# Shaping a minibinder against Roseburia GuaA

The target is the guanosine monophosphate synthetase GuaA from Roseburia.

Target sequence: MLKLEYILIGKLPKTERDMLLENLRTERECGRNVLEWDSAKKHIQEGALAEKAILVSEDAKELSEAQRIGMAALCYLMPEDGRTQREETAGEMEVTSPADMYAEGMEEIDGSFLQHVYERHHRIPWIILKTPRCIVKEFSMEYLDALFELYAGKGMTDYMEPLYPYEEEREYQQAYIEQMYRFYGYGMWIVCDRNTGELIGRAGVEHREELGGELELGYAIGVPWQRQGYATEVCSAILTYVKEELMLPSVSCLIEEGNVVSEHLAQKLGFHYCETVQIDGKQMRKYKVAFY

Starting binder: MEEVEERVEEFLKSFKRDVEKAKELAKNSPNKKRWKPFLDAMMERYERMVSRLIKFFYKNDKMDYEFVNRILKLIEEIRELLLEFAEEIEEE

Computed backbone of the complex, before any changes:
Amino acid sequence: MLKLEYILIGKLPKTERDMLLENLRTERECGRNVLEWDSAKKHIQEGALAEKAILVSEDAKELSEAQRIGMAALCYLMPEDGRTQREETAGEMEVTSPADMYAEGMEEIDGSFLQHVYERHHRIPWIILKTPRCIVKEFSMEYLDALFELYAGKGMTDYMEPLYPYEEEREYQQAYIEQMYRFYGYGMWIVCDRNTGELIGRAGVEHREELGGELELGYAIGVPWQRQGYATEVCSAILTYVKEELMLPSVSCLIEEGNVVSEHLAQKLGFHYCETVQIDGKQMRKYKVAFY
Amino acid sequence: MEEVEERVEEFLKSFKRDVEKAKELAKNSPNKKRWKPFLDAMMERYERMVSRLIKFFYKNDKMDYEFVNRILKLIEEIRELLLEFAEEIEEE
């Protein structure tokens, strides 16, 4: 079973190294091994330790070695006055120092952050949030057939676009996993039962060209779970996540005229009507919520 | 330095394949507009990558000229693919 077990600390400035060790105190108490890269080298060469580990380092040679042996890696970028977080610095590290992610400043680097980096390396879907009844997580191809079953429910496509033919949808979803989740860190997610893992629906946020690139909330709840408060529960949690974790200023939704159920939900979630717009020949009512 | 050159080249070739794949999927799609967000993301990645590579070459004058020429050719090939992708989406 692929699982992050080892956090390897490479070359870092002394102060930042000490901060990282403090950030990881709880992880050491929870059974994850925090080791020095130099001390762990021999064990790495002799076993499958690489696939269970992540390296944190500022050093390009250490990062290149991690890549060579298939180990997840985070490249640390020292923040400084006068040096900007401009693309110039990040580009040099991204192009010349291989890593799964690049981080500036040590305050955000904790066990949860490293878990996400590890998951990107190993193509493990992120769990985005949990609600009392649901887990919201990234789509994975094991749910493709269940997604088609969900959309086959009577009335599911009355106010939303149907899925495309199976092979086209399969390729679209695979590309979404490979490109969109990795680029943005968010998107259209799936909603699963917290206890059984059964697919209940989908929900998430995506940038919408018709809104000038604004973030749009979208959701679809399967027929067996409708009118049980699932949409409210999940979308409310997603809005909190967008505000607090993504720190984005607002979310919009576009609701086809006549879709009274979705309009009631938007109002319940705190959205306000802004305007009606034409999109592909349809009258869409735009709602928005601003967080700041 | 030779490891860095191999990494850069593999990175660009991988990105080129991603763009080729997305363009072809959009070309065969009954709804080409669904692929616009992919194009937008790829254009942003391309611009960041090219800017960083140019600055890297400027700072490192010991780079092999044949390597630099291969990279510049890959950059141009990717640009052409992105333009074709954009044209495909515009046709709807």
């Amino acid at each position: 079973m692929l699982k992050l077990e080892y956090i390897l600390i490479g070359k870092l400035p002394k102060t930042e190294r000490d901060m990282l060790l403090e950030n990881l105190r709880t992880e050491r108490e929870c059974g994850r091994n925090v080791l020095e890269w130099d001390s762990a080298k021999k064990h790495i060469q002799e076993g499958a330790l690489a696939e269970k580990a992540i390296l944190v380092s500022e050093d390009a040679k250490e990062l290149s070695e991690a890549q060579r042996i298939g180990m997840a890696a985070l490249c640390y970028l020292m923040p400084e006055d006068g040096r900007t977080q401009r693309e110039e610095t990040a580009g040099e590290m991204e192009v010349t120092s291989p890593a799964d992610m690049y981080a500036e400043g040590m305050e955000e680097i904790d066990g949860s952050f490293l878990q996400h980096v590890y998951e990107r390396h190993h193509r493990i879907p992120w769990i985005i949030l949990k609600t009392p009844r649901c887990i919201v997580k990234e789509f994975s191809m094991e749910y493709l057939d269940a997604l088609f079953e969900l959309y086959a429910g009577k009335g599911m496509t009355d106010y939303m676009e149907p899925l495309y033919p199976y092979e086209e949808e399969r390729e679209y979803q695979q590309a979404y996993i490979e490109q969109m989740y990795r680029f943005y860190g968010y998107g259209m997610w799936i909603v699963c039962d917290r206890n059984t893992g059964e697919l209940i629906g989908r929900a998430g946020v995506e940038h919408r060209e018709e809104l000038g690139g604004e973030l749009e909330l979208g959701y679809a709840i399967g027929v067996p779970w409708q009118r049980q408060g699932y949409a409210t529960e999940v979308c409310s949690a997603i809005l909190t996540y967008v505000k607090e974790e993504l720190m984005l200023p607002s979310v919009s939704c576009l609701i086809e005229e006549g879709n009274v159920v979705s309009e009631h939900l938007a109002q319940k979630l705190g959205f306000h009507y802004c305007e009606t717009v034409q999109i592909d020949g349809k009258q869409m009512r735009k709602y928005k919520v601003a967080f700041y | 330095m030779e490891e860095v050159e191999e990494r850069v080249e593999e990175f660009l070739k991988s990105f080129k394949r991603d763009v080729e794949k997305a363009k072809e999927l959009a070309k065969n799609s009954p709804n080409k507009k669904r692929w616009k967000p992919f194009l937008d993301a790829m254009m942003e990645r391309y611009e960041r990558m090219v800017s960083r590579l140019i600055k890297f070459f400027y700072k490192n004058d010991k780079m092999d000229y044949e390597f630099v020429n291969r990279i510049l050719k890959l950059i141009e090939e990717i640009r052409e693919l992105l333009l074709e992708f954009a044209e495909e989406i515009e046709e709807e």

All structures and binding outcomes here are computed predictions, untested by experiment.

## The binder's second helix and the loop before it

Round 1 swaps binder Arg34 to Gly, and the variant is predicted to bind far more weakly. Early in the second helix, Arg34 lies against target Tyr164 and Tyr172 and forms a salt bridge with Glu169. With glycine, the binder cannot be placed reliably. Losing those contacts is a likely cause, and glycine may also loosen the helix. The starting design remains the current lead.

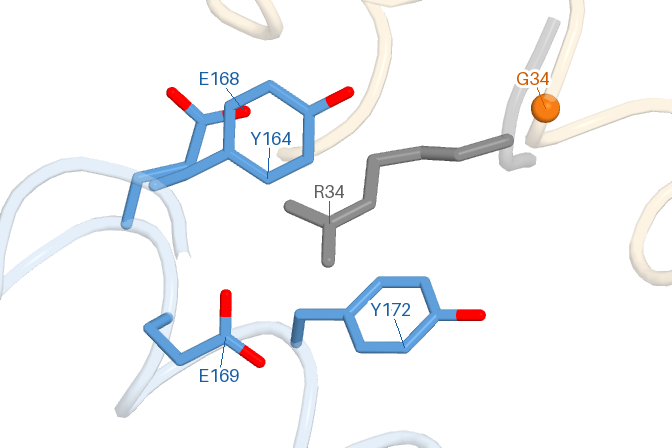
Arg34 (gray) to Gly (orange), laid onto the earlier design's pose, with target Tyr164, Glu169 and Tyr172 in blue. Dashes in these pictures mark polar contacts in a single prediction; only those that persist from model to model count as bonds in the text.

In round 2, binder Arg52 to Leu brings a predicted gain and joins the current lead. Farther along the same helix, the arginine touches target Gly91 and pairs with Glu94. Leucine keeps only the Gly91 contact, which suggests that a compact, helix-friendly hydrophobic residue is worth more here than the salt bridge.

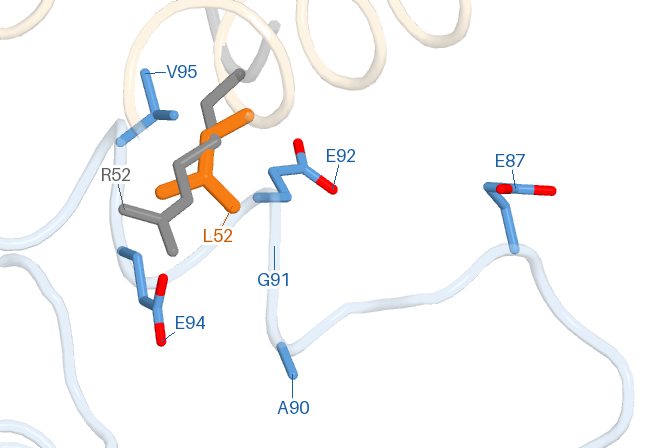
Arg52 to Leu, near target Gly91, Glu94 and Val95.

Round 3 combines binder Met42 to Arg with Leu53 to Ala, a large predicted loss. Met42 rests against target Gln179, while Leu53 only grazes Val95. The variant finds no dependable binding arrangement. Either the new charge or the loss of hydrophobic bulk could be responsible, and both swaps are dropped.

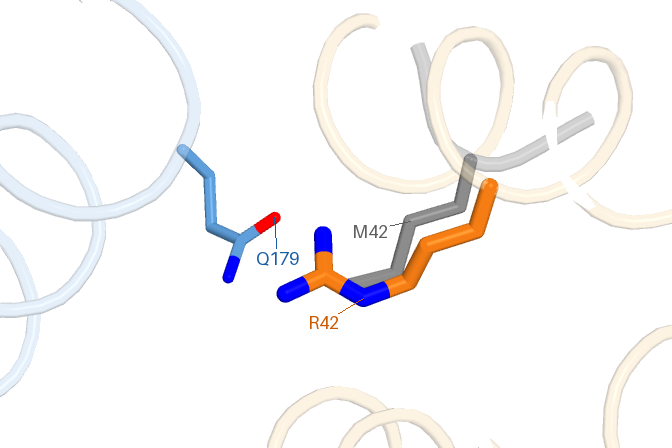
Met42 to Arg, beside target Gln179.

Binder Phe38 to Ser, in round 4, underperforms badly in silico. The phenyl ring sits among target Tyr172, Ala175, Tyr176, Gln179 and Met180, and with serine the modelled complex becomes uncertain. A small polar side chain probably cannot cover this largely nonpolar face of a target helix.

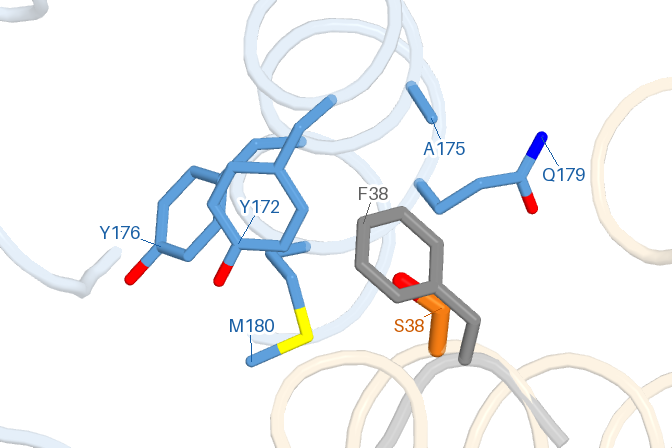
Phe38 to Ser, with target Tyr172, Ala175, Tyr176, Gln179 and Met180.

Round 5 swaps binder Pro30 to Asp and Trp35 to Val, leaving predicted binding about the same. In the loop, aspartate gives up proline's contacts with target Tyr164 and Glu168. Valine keeps tryptophan's contact with target Tyr172 but no longer reaches Ala175. New contacts from the first helix, including binder Phe11 on target Val95, may offset the losses. Neither swap is kept.

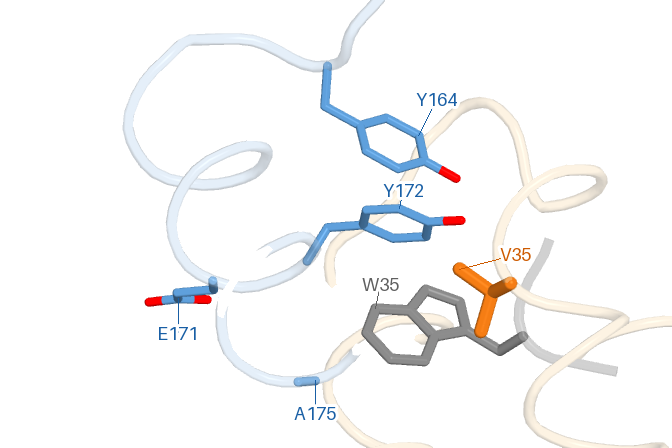
Trp35 to Val, near target Tyr164, Tyr172 and Ala175.

Round 6 pairs binder Arg34 to Val with Phe56 to Tyr, and predicted binding falls sharply. Valine still touches target Tyr164 and Tyr172 but cannot form the salt bridge with Glu169. Phe56 lies on target Val95 and Thr96, whereas tyrosine meets Glu92 instead. Binder Arg45 also loses its hold on target Gln179 and Phe183. Either swap could account for the decline, and the current lead stands.

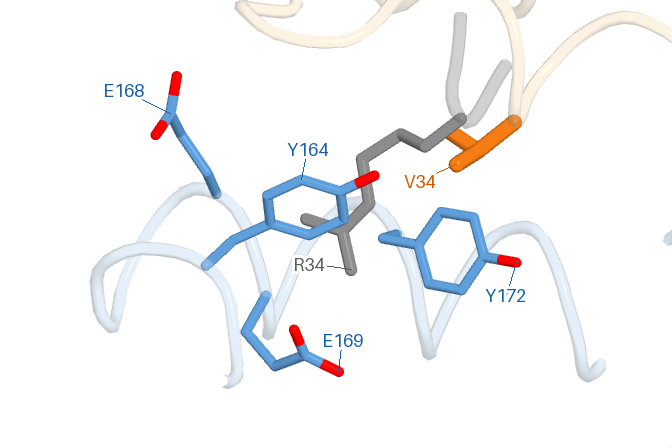
Arg34 to Val, with target Tyr164, Glu169 and Tyr172.

## Around target Gln179 and the acidic patch at Glu88

In round 7, binder Asp18 to Glu is predicted to bind more weakly. From the first helix, Asp18 presses against target Gln179, which glutamate scarcely reaches. Gln179 also loses its packing with binder Met42 and its hydrogen bond with binder Arg45. Since the charge is unchanged, the extra side-chain length seems to disturb this cluster. Asp18 stays.

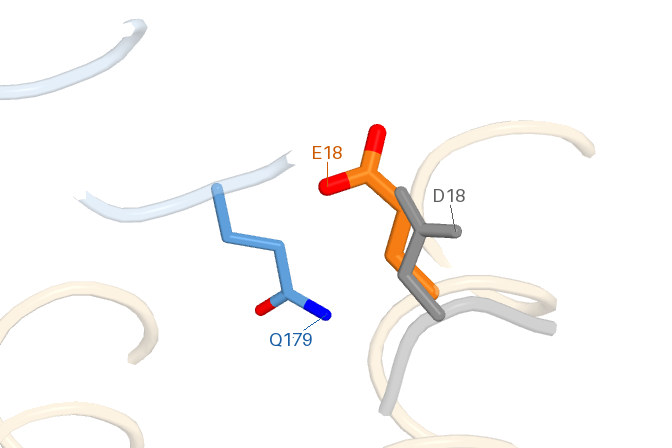
Asp18 to Glu, beside target Gln179.

Round 8 swaps binder Arg34 to Ala and Phe38 to Ala, with a large predicted loss. Methyl groups can replace neither arginine's pairing with target Glu169 nor the ring's broad contact around target Tyr176, and no convincing complex emerges. This agrees with the earlier single swaps. Because alanine suits helices, missing side-chain contacts are a likelier explanation than a loosened backbone.

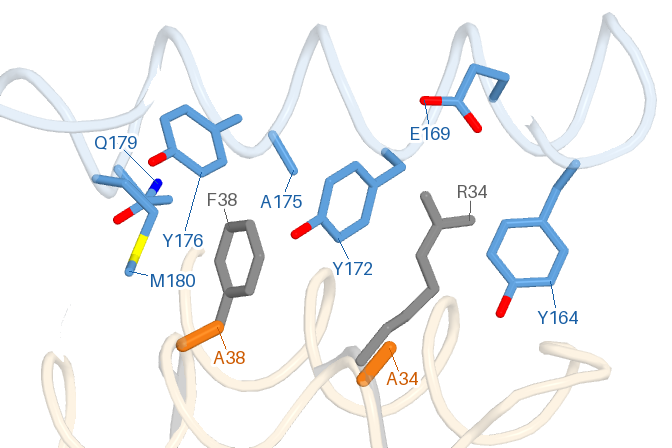
Arg34 to Ala and Phe38 to Ala, laid onto the earlier design's pose, with target Tyr164, Glu169, Tyr172, Tyr176 and Met180.

Binder Met42 to Phe and Lys55 to Arg arrive together in round 9, and the variant outperforms the current lead in silico, taking its place. Phenylalanine lies against target Gln179, as methionine does. Arg55 has no lasting contact to replace lysine's salt bridge with target Glu88, and binder Lys21 loses its bridge to target Glu178. The contacts do not explain the gain, and neither swap can be credited alone.

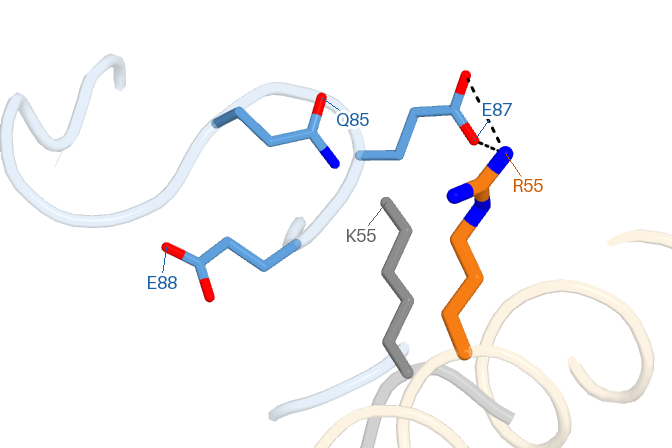
Lys55 to Arg, near target Gln85, Glu87 and Glu88.

Round 10 tries binder Lys21 to Gln with Lys59 to Arg, and the prediction hardly moves. Position 21 loses a faint contact with target Glu178. Where Lys59 only brushes target Glu88 and Glu92, arginine settles against both, touches Thr89 and forms a salt bridge with Glu92. Added contacts thus need not improve a design, and neither swap carries forward.

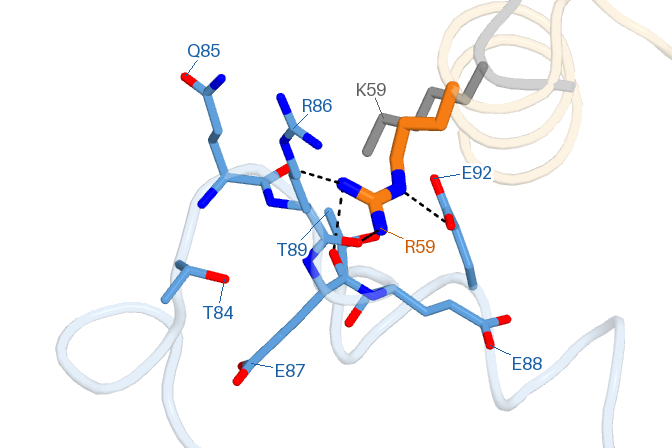
Lys59 to Arg, with target Glu88, Thr89 and Glu92.

## The target's Tyr164 and Thr96 regions

In round 11, binder Asn28 to Glu with Arg34 to Thr is predicted to bind much more weakly. Position 28, late in the first helix, loses a marginal contact with target Glu168. Threonine hydrogen-bonds to target Tyr164 and removes a positive charge from beside target Arg202, but gives up arginine's tyrosine packing and its bridge to Glu169. That trade probably hurts, in keeping with the other variants at position 34, although Glu28 may contribute.

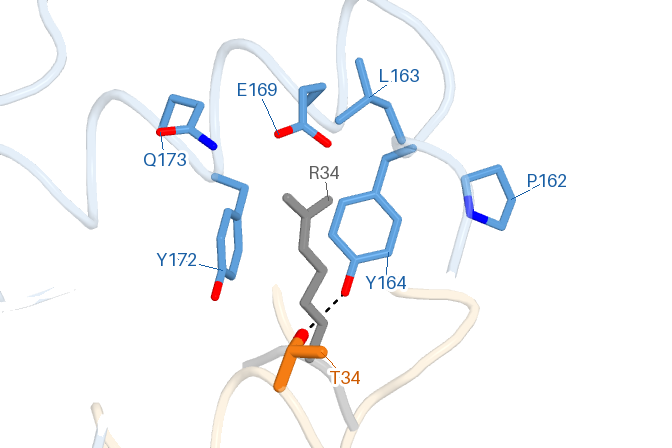
Arg34 to Thr, among target Tyr164, Glu169 and Tyr172.

Round 12 swaps binder Arg7 to Asn and Pro30 to Thr, and the variant is predicted to bind more tightly, becoming the current lead. Asparagine preserves the hydrogen bond to the backbone of target Thr96 and the packing on Pro98. It drops arginine's bond to target Ser64, which binder Glu3 picks up. In the loop, threonine exchanges proline's contact with target Tyr164 for side-chain and backbone hydrogen bonds to Glu168, and binder Ser29 bonds to that glutamate too. This polar network plausibly helps, though neither swap is tested separately.

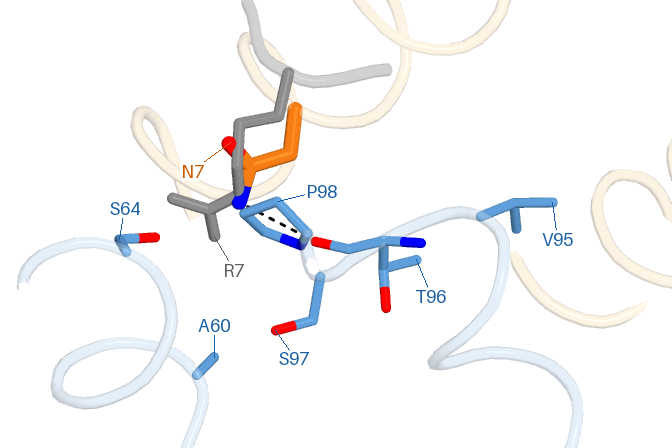
Arg7 to Asn, near target Ser64, Thr96 and Pro98.

Round 13 combines binder Trp35 to Ile with Phe38 to Leu and underperforms by a wide margin in silico. In the current lead, Trp35 hydrogen-bonds to target Tyr164 and lies on Tyr172 and Ala175, whereas isoleucine merely skims the tyrosines. Leucine retains target Gln179 and Met180 but loses Tyr172, Ala175 and Tyr176. Hydrophobicity alone appears insufficient without the reach of a ring. The earlier tolerance of Val35 points toward position 38, without proving it responsible.

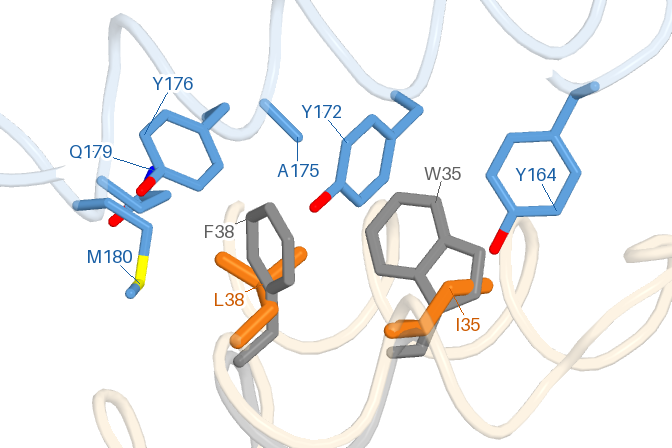
Trp35 to Ile and Phe38 to Leu, with target Tyr164, Tyr172, Ala175, Tyr176, Gln179 and Met180.

Binder Val8 to Ala, in round 14, makes no appreciable difference to predicted binding. On the first helix, valine touches target Thr96, while alanine only grazes Val95. This contact seems to contribute little, and the swap is not kept.

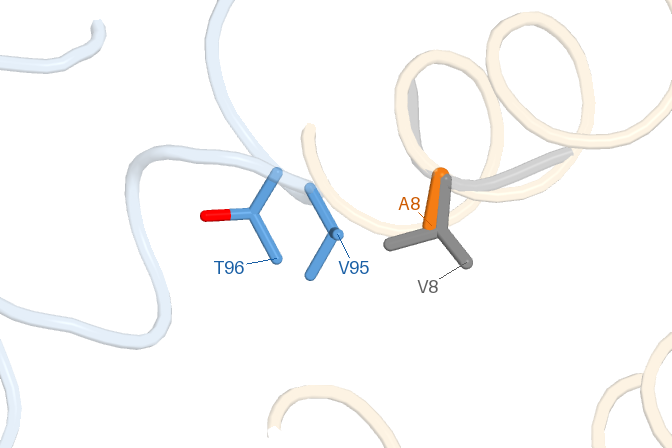
Val8 to Ala, beside target Val95 and Thr96.

## The whole interface

The best design is the one from round 12, carrying Arg7 to Asn, Pro30 to Thr, Met42 to Phe, Arg52 to Leu and Lys55 to Arg. It far outperforms the starting binder in silico, and its interface is modelled with confidence.

Final binder: MEEVEENVEEFLKSFKRDVEKAKELAKNSTNKKRWKPFLDAFMERYERMVSLLIRFFYKNDKMDYEFVNRILKLIEEIRELLLEFAEEIEEE

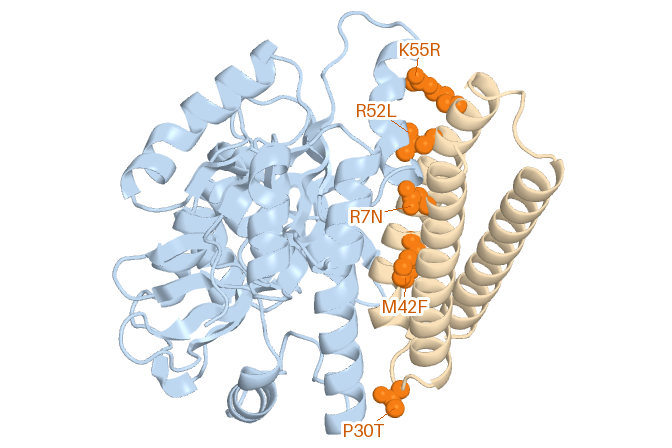
The final complex, with the target pale blue, the binder pale orange and the side chains that differ from the start shown as orange spheres.

The predictions favor a binder anchored by Arg34 and Phe38. Position 34 appears to need a long, positive side chain that lies along target Tyr164 and Tyr172 while reaching Glu169. Position 38 is best served by an aromatic ring spanning the target's helical face from Tyr172 to Met180. Beside target Gln179, the short Asp18 is preferred to glutamate, and near target Gly91, hydrophobic Leu52 is preferred to arginine.

Other preferences are supported only as pairs: binder Phe42 with Arg55, which in the final model forms salt bridges to target Glu88 and Glu92, and binder Asn7 with Thr30, which hydrogen-bond to target Thr96 and Glu168, respectively. Binder positions 8, 21 and 59 look more forgiving. The predictions argue against shrinking either anchor, lengthening the side chain at position 18, or assuming that another salt bridge will improve the design.